# Side-chain choices in a minibinder for UPF0225 protein AL755_12785

The surface that this binder covers on UPF0225 protein AL755_12785 is built largely from strands, with helices and loops alongside. It mixes aromatic and aliphatic side chains with a number of acidic ones. All structures and binding outcomes described here are computational predictions, and none comes from an assay.

Target sequence: MVPRTDAADAMRCPCNSGDTYEACCGRFIDAPEGAGYPPTAEALMRSRYTAFATGNAAYLLRTWHPDTRPASLELDPEQQWYRLDILETSAGGPWDTDGVVRFTARYRYDGERGALTETSRFLRLGRQWLYLDALDIS

Starting minibinder, 64 residues: NVSNIIFPKQVRKVMKKFPGMKEVIEEMFKEAMLKNGMAAPYNKKFLKEYSKKLEKEVRKLEKQ

Structure prediction before any mutation:
């Protein structure tokens, strides 16, 4: 019997899809290079949120559109993301080349609860959906 | 309006010392968020890119 780890004990995907991490965002985050691409902009957004929640800067950089990708990324471990709610999507389906996702992400920082609501643009290059930028943030 | 954002400690120290900086910091933060998404508040790039701008605005407040 293999004991459960902290990540496995969470079991529920951080993106709040209702599935386990392994059945949801783990399919994309833990996939070998060149495989396991999210099929929709929403799936990509959920996987990027999970990467933020687990401190995976490498995944964030490789799923960032090259035109807007930062040169480097260092995540603050004190910013603890704990909830994602997908509010709205526009396009971003398996056959689309662009998509928009509006979401609220909530975090704890320094003993307080924060949140941001973002309307994000995504573009698909080949089979890979990539984060482009935000149309608005509140 | 970024009222639901909890600012990094370094930014909060500036806001505490110079209360007039709140609107300036909020606008700088919103600009960074539009470029970087969820990464903006705590990105070292944000702090480097805006540190000179923050210092300039602080100097204006010190002259009041």

Each variant makes a substitution in the working design, meaning the best design so far, and is compared with it.

## Helices 1 and 2

L34A shortens binder Leu34, which rests against target Ala134 and Asp136 from helix 2. Compared with the working design, its predicted binding is worse. The variant cannot be placed reliably on the target, so lost packing is only a plausible explanation. Leucine stays.

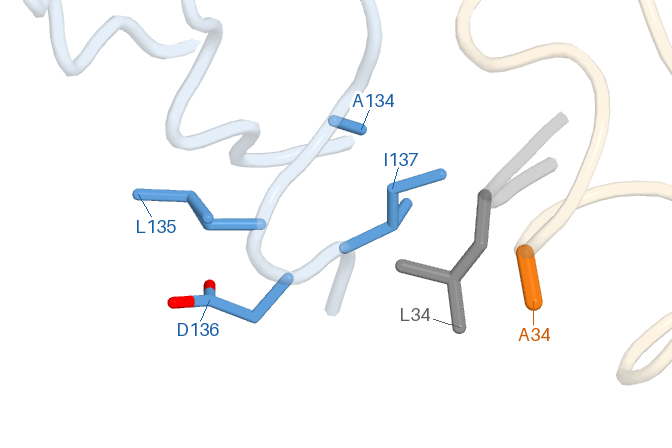
L34A beside target Ala134, Leu135, Asp136 and Ile137, with the old side chain gray, the new one orange and target residues blue. In every panel, a dashed line is a polar contact in that particular model; the description keeps to bonds found in a majority of the models.

R12F replaces binder Arg12, which forms a salt bridge from helix 1 to target Asp110. Carrying it, the binder is expected to be weaker. No dependable bound arrangement emerges, but phenylalanine cannot pair with a carboxylate, which may account for the loss. Arginine is kept.

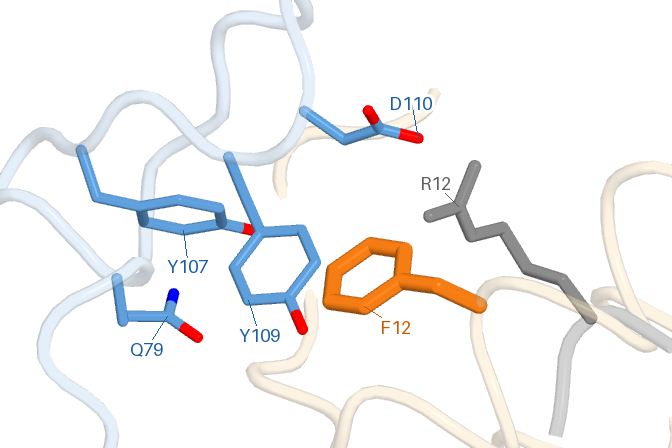
R12F near target Gln79, Tyr107, Tyr109 and Asp110.

K9L changes binder Lys9, which only grazes target Tyr109 and Asp110. Set against the working design, the variant is modelled as an equivalent binder. Leucine just brushes target Tyr109, suggesting that neither side chain contributes much in this setting. Lysine remains.

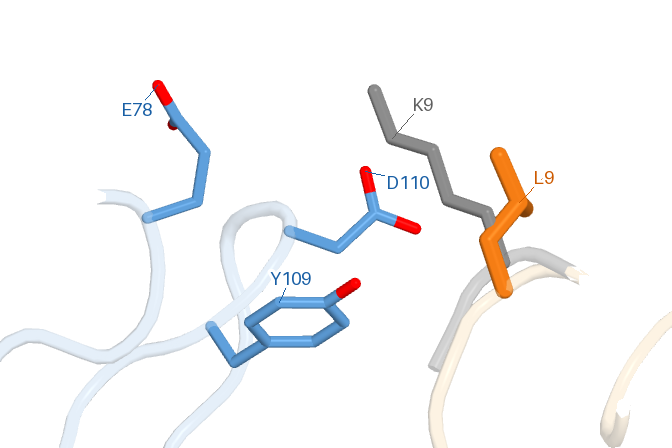
K9L near target Glu78, Tyr109 and Asp110.

## The N-terminal loop and the central helices

I5Y enlarges binder Ile5, a loop residue lying against target Leu116. Its computed binding is judged about the same. Tyrosine reaches target Trp81 and Tyr107 as well as Leu116, and binder Arg12 gains a salt bridge to target Glu112. However, the loop loses its backbone hydrogen bonds to target Ala115 and Tyr107. Gains and losses may cancel, and isoleucine is retained.

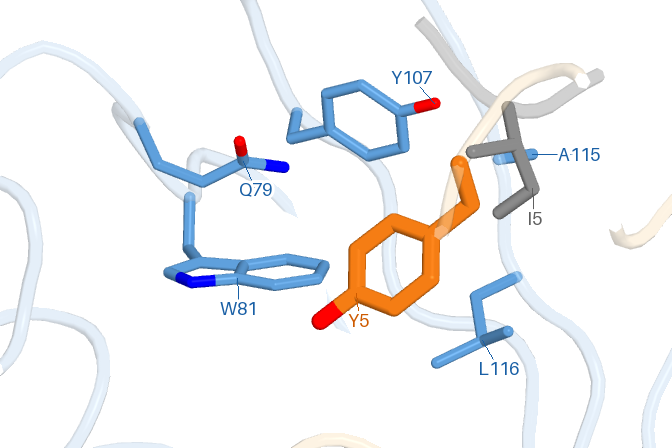
I5Y among target Gln79, Trp81, Tyr107, Ala115 and Leu116.

M38K alters binder Met38 of helix 3, which nestles among target Tyr49, Phe52, Trp81, Phe103, Ala105 and Leu116. With this substitution, the binder is predicted to be far weaker. Its placement is uncertain, but burying a charge in so hydrophobic a pocket is probably costly. Methionine stays.

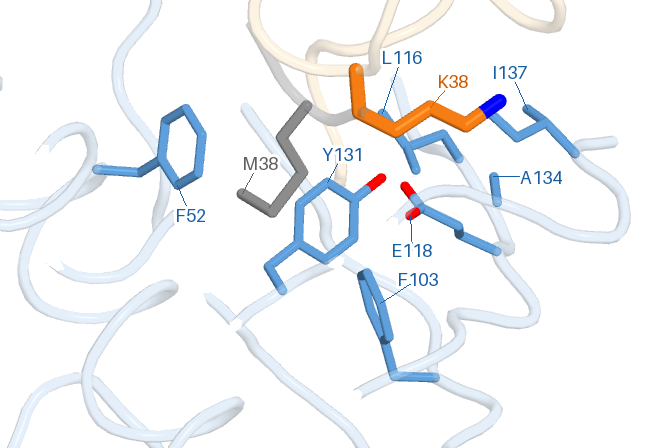
M38K laid onto the earlier design's pose, with target residues including Phe52, Phe103, Leu116 and Glu118.

L34P returns to the binder leucine that meets target Ala134 and Asp136. The variant is a weaker binder in the prediction and is set aside. There is no trustworthy model of its complex. Like alanine, proline lacks leucine's reach, and it may also distort helix 2.

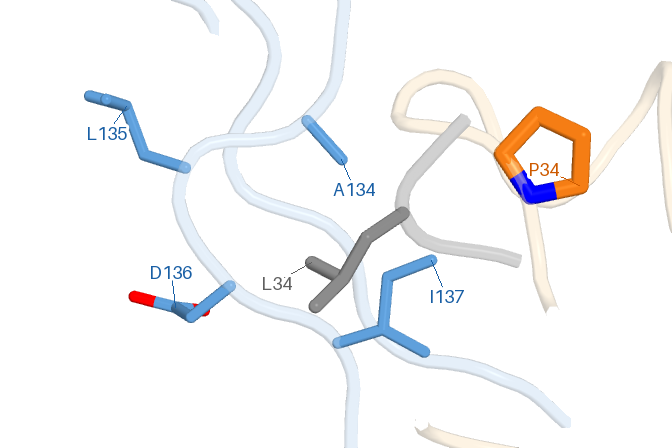
L34P laid onto the earlier design's pose, beside target Ala134, Leu135, Asp136 and Ile137.

I6V trims binder Ile6, which contacts target Tyr107, Glu112, Arg113 and Gly114 and hydrogen-bonds to Tyr107 through its backbone. Predicted binding is better, and I6V enters the working design. Valine keeps that bond and touches target Tyr107, Tyr109 and Glu112. The smaller branched side chain may seat the loop more comfortably against the tyrosines.

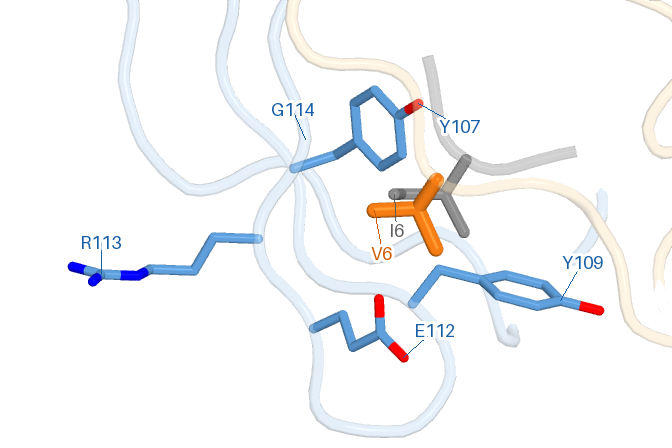
I6V among target Tyr107, Tyr109, Glu112, Arg113 and Gly114.

N4H replaces binder Asn4, which now hydrogen-bonds to the backbone of target Arg113 and pairs its own backbone with target Ala115. Carrying histidine, the binder is expected to be weaker. The new residue finds no stable partner, and binder Val6 loses its bond to target Tyr107, although the helices gain some contacts. Asparagine appears to pin the loop down, and it stays.

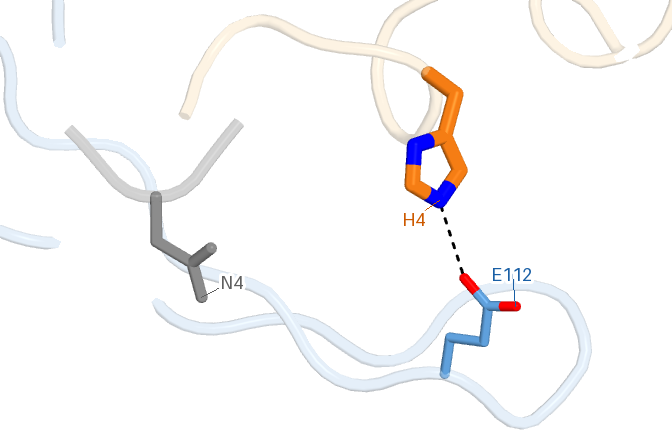
N4H near target Glu112, with the old binder laid onto the new pose.

R12W puts an indole in place of the binder arginine paired with target Asp110. Against the working design, it is modelled as a weaker binder and is dropped. Tryptophan makes no lasting contact, and new interactions elsewhere apparently fail to replace the salt bridge.

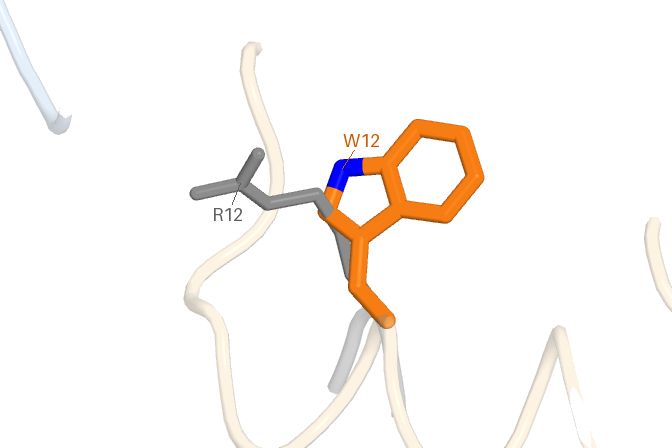
R12W, with the old binder laid onto the new pose and no target residue close enough to draw.

P41L changes binder Pro41, a helix 3 residue with no consistent target contact. Its computed binding is far better, and P41L joins I6V in the working design. Leucine lies against target Trp81, Tyr107 and Leu116, while binder Leu34 gains a backbone hydrogen bond to target Ala134 and binder Tyr42 loses its bond to target Tyr107. Covering hydrophobic surface beside binder Met38 is the likely benefit, and removing proline may also steady the helix.

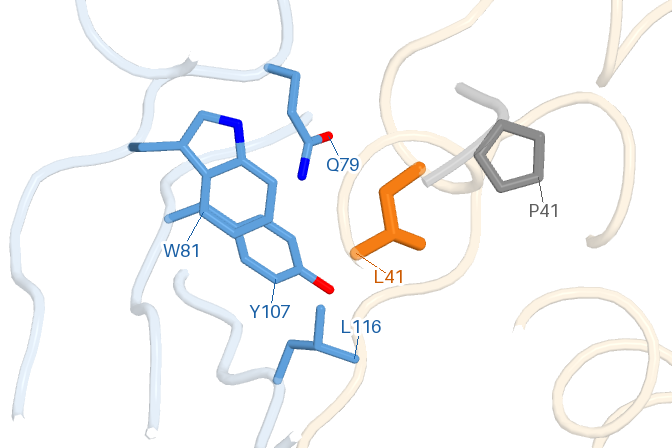
P41L near target Gln79, Trp81, Tyr107 and Leu116, with the old binder laid onto the new pose.

## The target's C-terminal strand and the Asp110 loop

L34W enlarges binder Leu34, now touching target Ala134, Asp136 and Ile137. With tryptophan, the binder is predicted to be far weaker. Of those contacts only Asp136 survives, and the backbone bond to target Ala134 disappears. Taken with alanine and proline, this suggests a site suited to leucine's size and shape, so leucine remains.

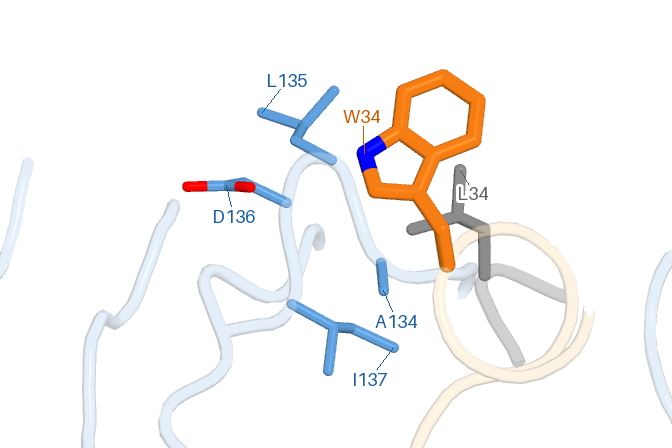
L34W beside target Ala134, Leu135, Asp136 and Ile137.

P8A replaces binder Pro8, which sits just before helix 1 in glancing contact with target Tyr109. The variant is computed to be a far weaker binder, and its position on the target is unresolved. So light a contact does not explain the result, though proline's rigidity may help organize the loop. Proline is kept.

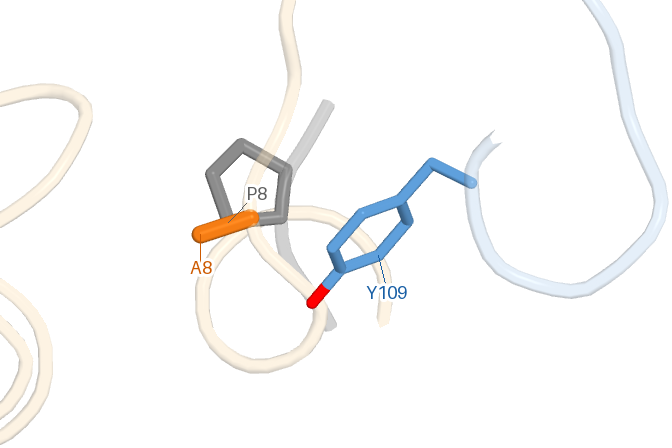
P8A beside target Tyr109.

K35A shortens binder Lys35 of helix 2, which skims target Asp133. Its predicted binding is worse, so lysine stays. Alanine has no regular partner, binder Met38 loses contact with target Tyr49 and Ala105, and binder Leu41 parts from target Leu116. The charge may help orient the binder, although the local contacts leave the cause unclear.

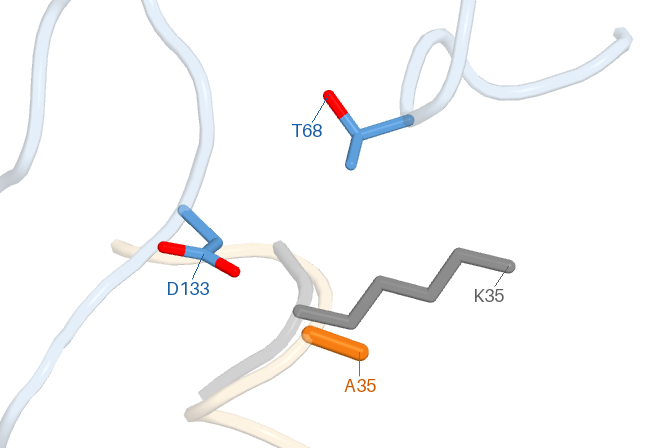
K35A near target Thr68 and Asp133.

R12I exchanges binder Arg12, still bridged to target Asp110, for a branched hydrocarbon. Carrying it, the binder is expected to be far weaker. Isoleucine does not engage the target, and binder Leu34 loses its backbone bond to target Ala134. As with phenylalanine and tryptophan, the missing charge is the likely cause. Arginine remains.

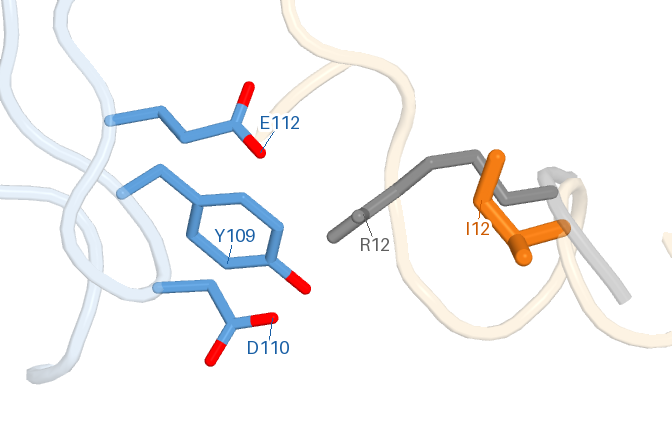
R12I near target Tyr109, Asp110 and Glu112.

M33K changes binder Met33, which leans on target Ile137 from helix 2. Set against the working design, the variant is modelled as a far weaker binder. Lysine still touches that isoleucine, but binder Ile5 leaves target Ser138 and the backbone bond to target Ala134 is lost. A charge at this nonpolar contact may unsettle its neighbors. Methionine is retained.

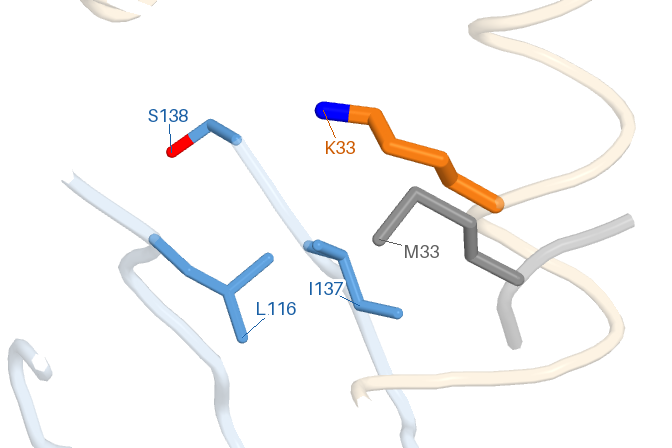
M33K near target Leu116, Ile137 and Ser138.

## The target loop from Ser72 to Gln79

N43I replaces binder Asn43, a loop residue that touches target Leu73 and hydrogen-bonds to the backbone of target Ser72 and Glu74. Its computed binding is judged far worse. Isoleucine preserves the contact with target Leu73 but has no side-chain amide to make the bonds, which probably explains the decline. Asparagine stays.

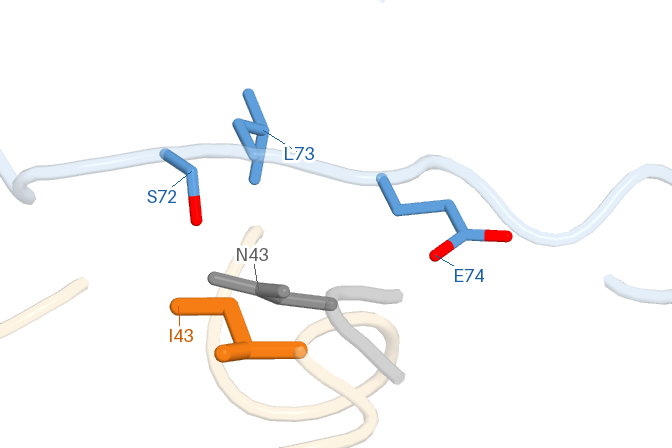
N43I beside target Ser72, Leu73 and Glu74.

Y42T shrinks binder Tyr42 of helix 3, which contacts target Phe52, Leu75, Asp76, Gln79 and Trp81 and bonds to the backbones of Phe52 and Asp76. With threonine, the binder is predicted to be stronger, and Y42T is carried forward. Threonine still touches target Phe52 and Gln79, keeps the backbone pairing with target Asp76, and directs its hydroxyl to the backbone of Asp76 instead of Phe52. Binder Lys45 now reaches target Glu74, while binder Leu41 loses target Trp81. A closer fit to the loop may outweigh the lost packing.

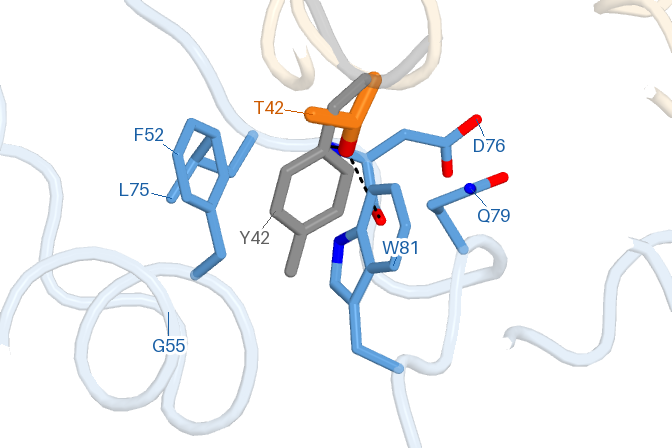
Y42T among target Phe52, Gly55, Leu75, Asp76, Gln79 and Trp81.

## The interface as a whole

The best design overall is I6V+P41L+Y42T, predicted to bind far better than the start, and its interface is modelled with confidence.

Final sequence: NVSNIVFPKQVRKVMKKFPGMKEVIEEMFKEAMLKNGMAALTNKKFLKEYSKKLEKEVRKLEKQ

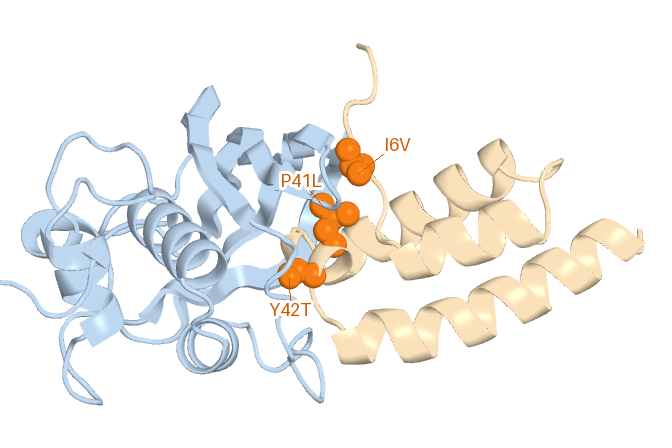
The final complex, with the target pale blue, the binder pale orange and side chains that differ from the start as orange spheres.

The predictions favor a hydrophobic center. Binder Met38 occupies the target's aromatic pocket, binder Leu41 covers target Tyr107 and Leu116, and binder Met33 and Leu34 meet the C-terminal strand. Around this center they favor specific polar partners: binder Arg12 for target Asp110, and binder Asn4, Thr42 and Asn43 for the target backbone. Compact side chains suit binder positions 6 and 42, and binder Pro8 and Lys35 are worth keeping despite their slight contacts. Binder positions 5 and 9 each tolerate the one alternative tried, although Lys9 forms salt bridges to target Glu78 and Asp110 in the final model.

The changes to avoid in the binder, on these predictions, are a positive charge at position 33 or 38, a small, cyclic or bulky replacement for Leu34, histidine at position 4, and hydrophobic substitutions that remove the salt bridge of Arg12 or the hydrogen bonds of Asn43.